Minibinder variants against the Act minimal PKS acyl carrier protein

The surface that the binder covers centres on one helix of the Act minimal PKS acyl carrier protein, from Actinomycetes, and spreads onto the loops and helix ends on either side. It mixes exposed leucines with polar and charged side chains.

Target sequence: MSSISFDDLKAVIGRCIGEADGQEITEGDLGTSFSDLGYDSLAVLEIASQLQREYGLKIPDEAIESMESPQAVLDYVNTSLAAV

Starting binder, 75 residues: SEMRAAAKAMLDFYKALSREELIEEMRRETGGDYKLFLELFGATRKPLRGYLTPEEKEEMHPVFRMIMSIVWENQ

Predicted structure:
């Protein structure tokens, strides 16, 4: 299967950020910027690194810059998986 | 505090390394398991996150990107 779900992304975020550092995201948060959710640029980078490892994706700098929200992350990953 | 000093020392150590020096440090720490290093590096930074200034967090960004690059190239 060449896509990930919100639940897959939520699990990745949970492994990277830890539940003690912030609130768990919900599907309603998909369009909310990481900044508004309390995530800094290093947290986003950690999430990207985990996705790269788990799904065998190369995530270039410009893609990470475009990952403003959880929805943007899902869109990038799923587009990339479809192209493999 | 000790946590602040540890966070700053960690940043200063890694940001000063060349790519080749970082590869060697990653080998030393994990016996060449670069994926494990990346996981541990993230986990180690998590408890120190609140002790870095915003500017220092930005300085960590290229370090993290370099580690990711090394892991990708050695898969």
């Amino acid at each position: 299967m060449s896509s990930i779900s919100f639940d897959d992304l939520k699990a990745v975020i949970g492994r990277c950020i830890g539940e003690a550092d912030g609130q768990e995201i919900t599907e309603g948060d998909l369009g909310t910027s990481f900044s508004d959710l309390g995530y800094d640029s290093l947290a986003v980078l950690e999430i990207a690194s985990q996705l790269q490892r788990e799904y065998g994706l190369k995530i270039p700098d410009e893609a990470i810059e475009s990952m403003e929200s959880p929805q943007a992350v899902l869109d990038y990953v799923n587009t990339s998986l479809a192209a493999v | 505090s000790e946590m602040r000093a540890a966070a700053k020392a960690m940043l200063d150590f890694y940001k000063a390394l060349s790519r080749e020096e970082l590869i060697e440090e990653m080998r030393r720490e994990t016996g060449g398991d670069y994926k494990l290093f990346l996981e541990l590096f993230g986990a180690t930074r998590k408890p120190l996150r609140g002790y870095l200034t915003p500017e220092e967090k930005e300085e960590m960004h290229p370090v993290f990107r370099m580690i990711m690059s090394i892991v990708w190239e050695n898969q």

All structures and outcomes here are computed predictions, not measurements, and real binding may differ. Each round applies one or more mutations to the running best, initially the starting binder, which has no reliably predicted placement on the target.

Round 1. For the binder carrying Leu38 to Pro, in its third helix, the predicted association is disfavored relative to the running best. Neither design is placed securely enough to compare contacts. Proline lacks the backbone hydrogen that helices use for bonding, so a disturbed helix is a plausible cause. Leu38 stays.

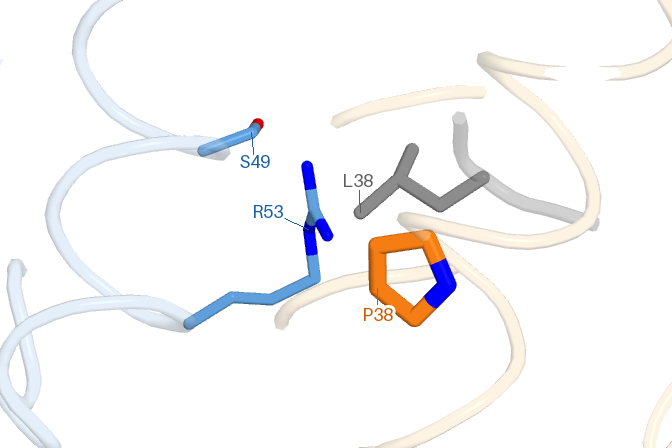
Leu38 to Pro near target Ser49 and Arg53, with the old side chain gray, the new one orange and target residues blue. Only one of the repeated predictions is pictured each time, with dashes for its possible hydrogen bonds; the text counts only contacts that most of the models share.

Round 2. Bottom line on Phe64 to Asp, in the binder's fourth helix: poorer predicted binding. A large hydrophobic ring gives way to a short, charged group that is costly to bury. That may matter, but both placements are too uncertain to confirm it. Phe64 stays.

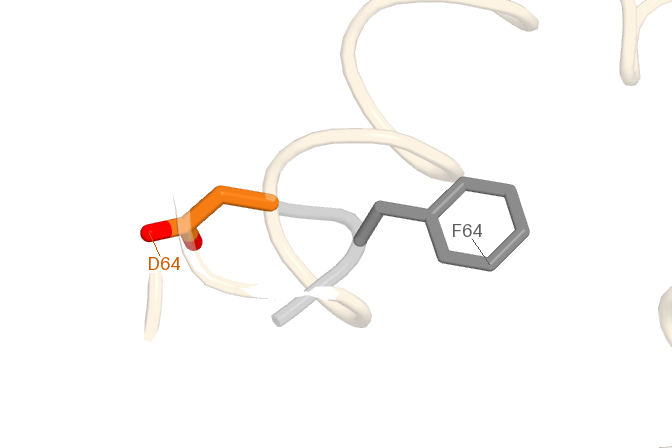
Phe64 to Asp, with the old binder laid onto the new pose and no target residue near enough to draw.

Round 3. With Leu38 to Val, Glu39 to Lys and Arg45 to Ser, all in the third helix, the variant's modelled grip is looser than before. There are no dependable contacts to explain this. Valine and serine favor helices less than the residues they replace, but the three effects cannot be separated. None is kept.

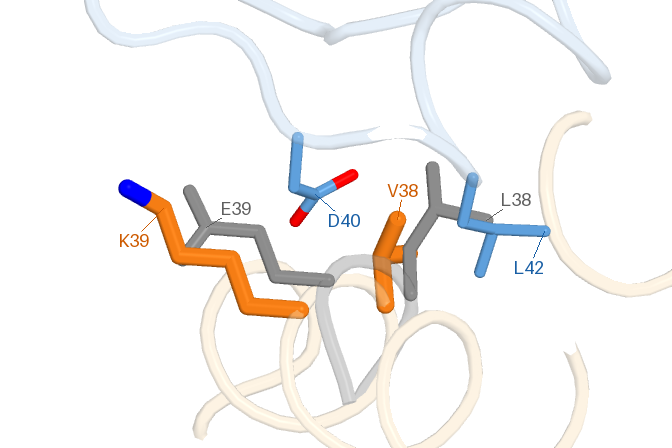
Glu39 to Lys and Leu38 to Val near target Asp40 and Leu42, with the old binder laid onto the new pose.

Round 4. With Leu38 to Met, the computed interaction is essentially undisturbed. The docking remains unresolved, though one hydrophobic, helix-friendly side chain can presumably stand in for another. The starting binder remains the running best.

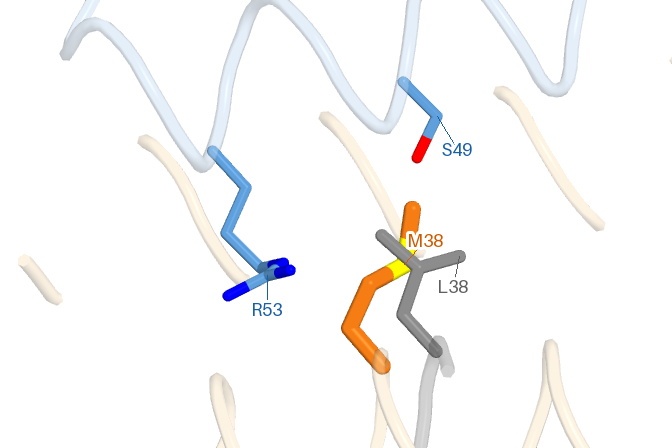
Leu38 to Met beside target Ser49 and Arg53.

Round 5. The His61 to Arg variant's predicted affinity is roughly maintained. A longer, positive side chain at this fourth-helix position brings no evident advantage, even on an acidic target, and the uncertain placement leaves the reason open. His61 stays.

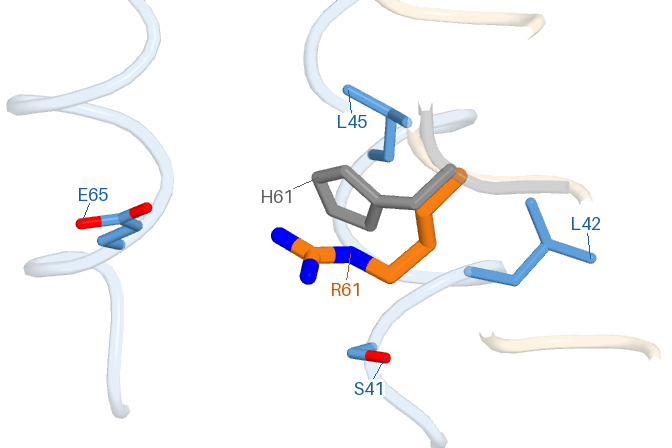
His61 to Arg among target Ser41, Leu42, Leu45 and Glu65.

Round 6. The binder is altered by Glu39 to Ala in the third helix, and Glu58 to Asp and Arg65 to Gln in the fourth. Its predicted grip is thereby loosened. Two charges disappear and an acidic side chain shortens, but no trustworthy contacts show which matters. All three mutations are dropped.

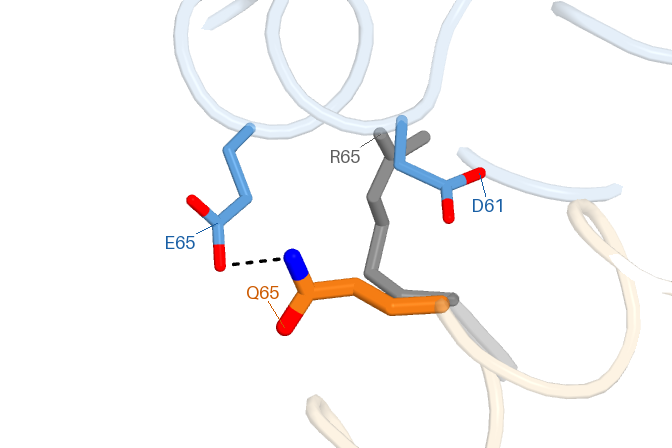
Arg65 to Gln near target Asp61 and Glu65, with the old binder laid onto the new pose.

Round 7. For the binder carrying Arg45 to Pro in the third helix, with Arg65 to Leu and Ser69 to Asp in the fourth, the predicted association is favored over the running best. The binder now takes a well-defined position. Its Leu65 rests against target Leu45 and Asp61, its Asp69 forms a salt bridge with target Lys58, and its Pro45 makes no consistent contact.

A hydrophobic contact beside a charge pair could help anchor the fourth helix, although no single mutation can take the credit. All three carry forward in the new running best.

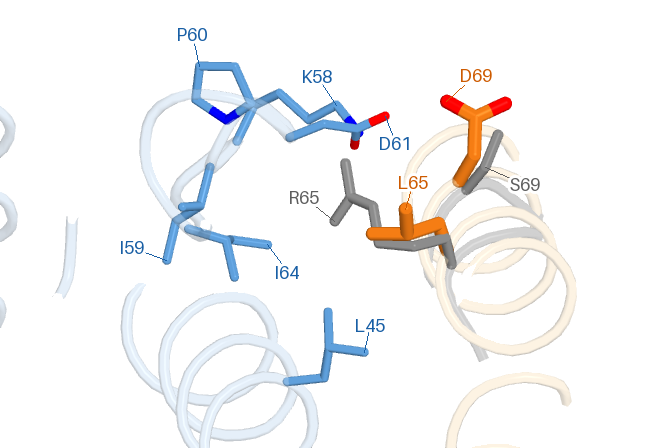
Arg65 to Leu and Ser69 to Asp, with target residues including Leu45, Lys58 and Asp61.

Round 8. Bottom line on Lys46 to Met and Arg49 to Lys in the third helix, together with Phe64 to Asn: much poorer predicted binding. In the running best, binder Lys46 hydrogen-bonds to the backbone of target Cys16 and pairs with target Glu46. Binder Arg49 forms salt bridges with target Asp40 and Glu46 and leans on Leu42, while binder Phe64 covers target Leu45 and Glu46.

The variant has no clear placement. Methionine cannot form a salt bridge, lysine spans two acids less readily than arginine, and asparagine offers little hydrophobic surface. Any of these could contribute, and none is kept.

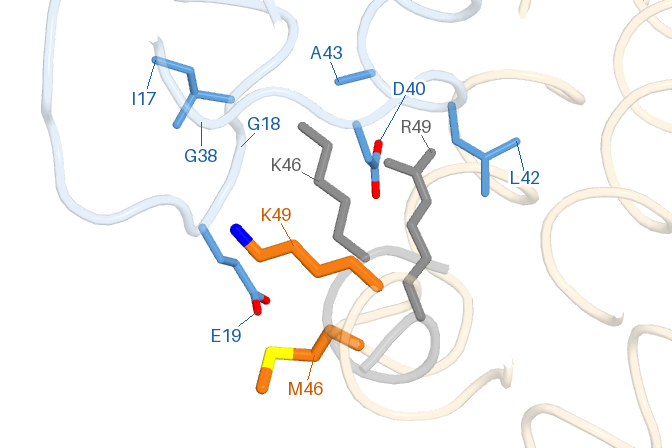
Arg49 to Lys and Lys46 to Met, laid onto the earlier pose near target Ile17, Gly18, Asp40 and Leu42.

Round 9. With Gly42 to Asp in the third helix, and Phe64 to Leu and Trp72 to Arg in the fourth, the variant's expected grip is far looser than before. Binder Gly42 originally grazes target Glu46, Phe64 lies on target Leu45 and Glu46, and Trp72 lies along the target loop of Gly56, Leu57 and Lys58.

After mutation the docking becomes uncertain. Aspartate near Glu46 and arginine near Lys58 would each meet a like charge, and both aromatic rings are gone, so several causes are possible. The running best stands.

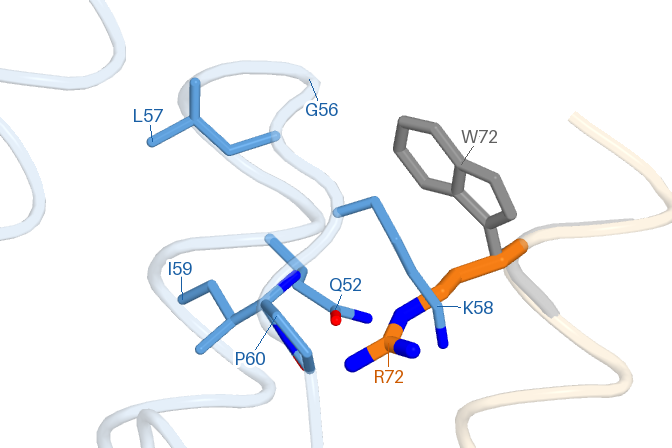
Trp72 to Arg, laid onto the earlier pose near target Gln52, Gly56, Leu57 and Lys58.

Round 10. Due to Pro45 to Leu, the predicted interaction is reinforced. Where proline makes no lasting contact, the binder's new leucine just brushes target Leu42. Next door, binder Lys46 shifts its backbone hydrogen bond from target Cys16 to Arg15 and settles against Cys16 and Gly18. Binder Lys46 and Arg49 both lose their salt bridges to target Glu46.

This mixed exchange does not clearly explain the gain, which may come from a more regular third helix once the proline is gone. The leucine carries forward.

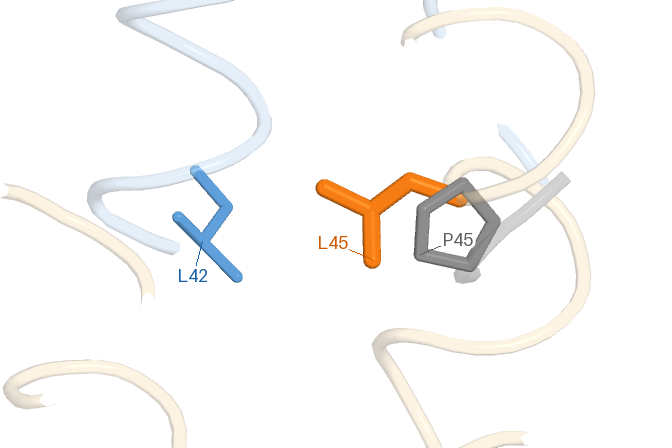
Pro45 to Leu beside target Leu42.

Round 11. With Leu38 to Gln, Met68 to Gln and Trp72 to Asp, the variant's computed affinity decreases sharply. Beforehand, binder Leu38 lightly touches target Ser49 and Arg53, Met68 in the fourth helix sits over target Ala48 and Ser49, and Trp72 covers target Gly56 to Lys58. The variant cannot be placed reliably. Turning three hydrophobic side chains polar probably strips away packing at this end of the interface, though their individual shares are unknown. None is kept.

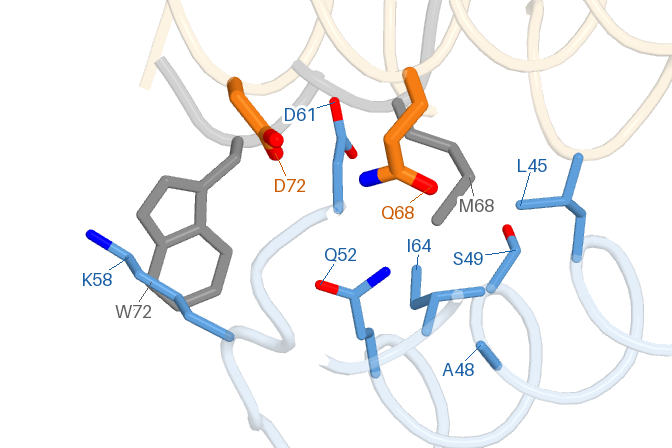
Met68 to Gln and Trp72 to Asp, with target residues including Ala48, Ser49, Gln52 and Lys58.

Round 12. The binder is altered by Met60 to Val, in the fourth helix, and its modelled grip is thereby loosened. Both side chains touch target Leu42. Elsewhere, binder Lys57 loses contact with target Asp40, while binder Arg49 regains target Glu46 and Trp72 reaches target Gln52. The contacts alone do not settle the cause, but short, branched valine may fit Leu42, and its own helix, less well than flexible methionine. Met60 stays.

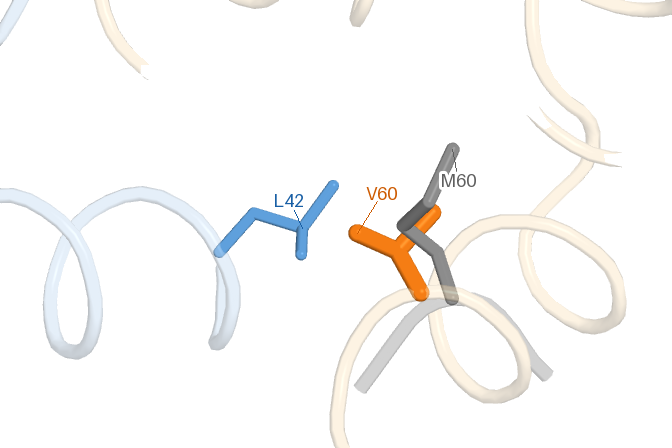
Met60 to Val beside target Leu42.

Round 13. For the binder carrying Arg49 to Tyr, the predicted association is strongly disfavored relative to the running best. The arginine forms salt bridges with target Asp21 and Asp40, hydrogen-bonds to the Cys16 backbone, and lies against Leu42 and Ala43. With tyrosine, no definite binding position emerges. A neutral ring cannot pair with those acids, and since this mutation comes alone, it points to Arg49 as a major anchor. Arg49 stays.

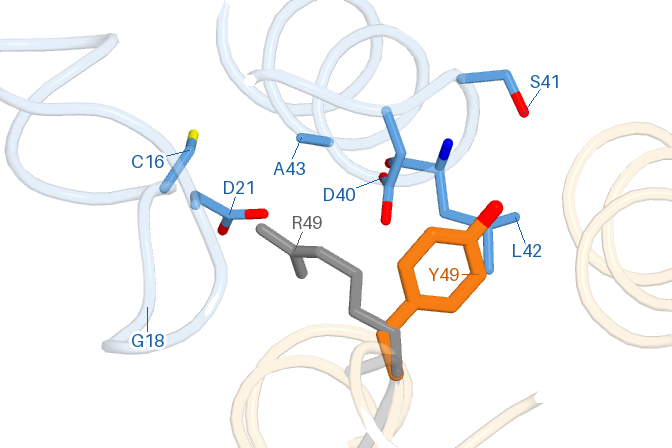
Arg49 to Tyr, laid onto the earlier pose near target Cys16, Asp21, Asp40 and Leu42.

Round 14. Bottom line on Leu65 to Lys: improved predicted binding. The leucine contacts target Leu45 and Asp61 but offers the acid no partner. Lysine keeps the Leu45 contact and adds a salt bridge to Asp61, so its hydrocarbon stem and charged tip appear to suit both neighbours.

Across the interface, binder Lys46 trades a backbone hydrogen bond to target Ile17 for one to Gly14, and moves its packing from Gly18 to Arg15. Binder Arg49 recovers target Glu46 and releases the Cys16 backbone. Lys65 carries forward.

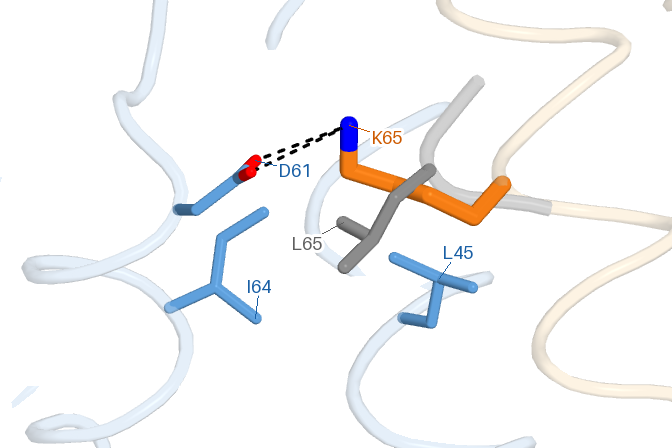
Leu65 to Lys among target Leu45, Asp61 and Ile64.

Round 15. The Glu58 to Gln variant's predicted grip is looser than before. The glutamate hydrogen-bonds to target Ser41, whereas the similarly sized glutamine finds no stable partner. A carboxylate is the stronger acceptor, which may explain the difference. Binder Phe64 also loses target Leu42, and Lys46 gives up its Gly14 bond and Arg15 packing for contact with target Gly18, although Arg49 gains target Cys16 and Asp21. Glu58 stays.

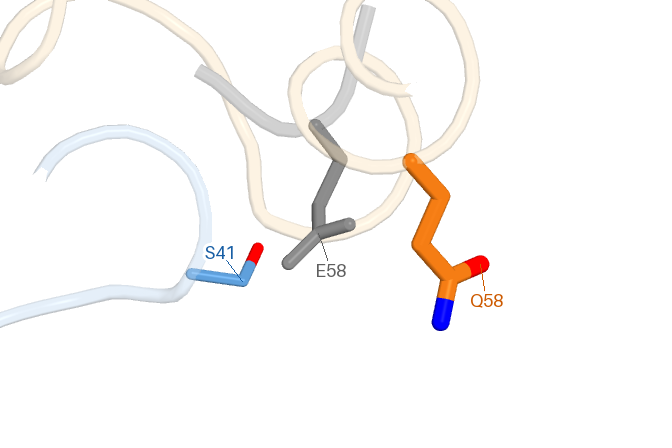
Glu58 to Gln beside target Ser41.

Round 16. Due to Lys46 to Gln, the computed interaction is undermined. The lysine hydrogen-bonds to the backbone of target Gly14 and Arg15 and nestles against Arg15, Cys16 and Ile17. Glutamine touches only Cys16 and Gly18, without those bonds, and binder Leu38 loses target Arg53. A target helix ends here, and its free carbonyl oxygens probably prefer a positive amine to a neutral amide. Lys46 stays.

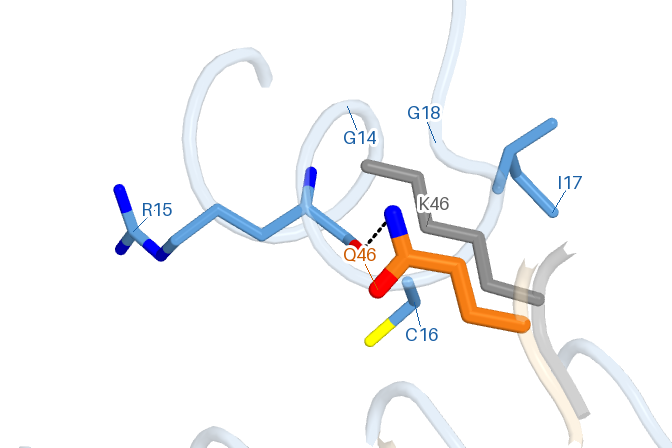
Lys46 to Gln beside target residues Gly14 through Gly18.

The best design overall is the round 14 variant: SEMRAAAKAMLDFYKALSREELIEEMRRETGGDYKLFLELFGATLKPLRGYLTPEEKEEMHPVFKMIMDIVWENQ

It differs from the start by Arg45 to Leu, Arg65 to Lys and Ser69 to Asp, and is predicted to bind far better, with a confidently modelled interface.

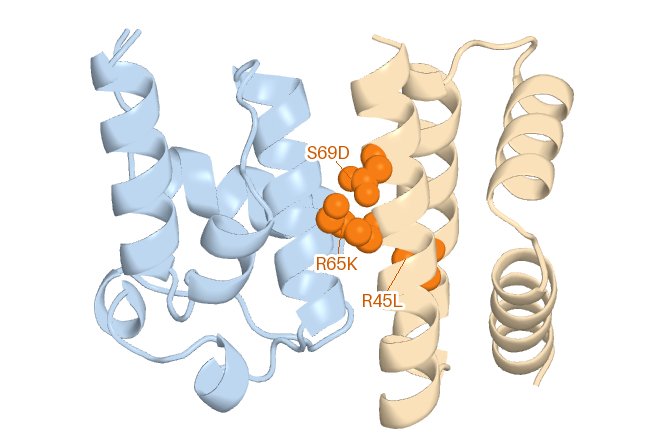
The whole final complex, with the target pale blue, the binder pale orange and the side chains that differ from the start as orange spheres.

The predictions favor a hydrophobic centre bordered by matched charges. Binder Met60, Phe64 and Met68 together cover target Leu42, Leu45 and Ser49, with His61 against target Ser41 and Leu45. At the edge, binder Leu38 meets target Arg53 and Trp72 meets target Lys58. Bulky, mostly nonpolar side chains are favored across this patch, although the evidence for Met68 and Trp72 comes only from combined mutations.

Around that centre, the predictions favor arginine at binder position 49 for target Asp40 and Glu46, lysine at 46 for the backbone of target Gly14 and Arg15, lysine at 65 for target Leu45 and Asp61, and glutamate at 58 for target Ser41. Binder Lys57 also pairs with target Asp40 but is never varied. Binder Asp69 is less certain, since it is never tested alone and ends up near the like charge of target Asp61.

The predictions argue against proline at binder positions 38 and 45, where leucine fares better, against small or polar replacements in the hydrophobic centre, and against removing the charges at positions 46, 58 and above all 49.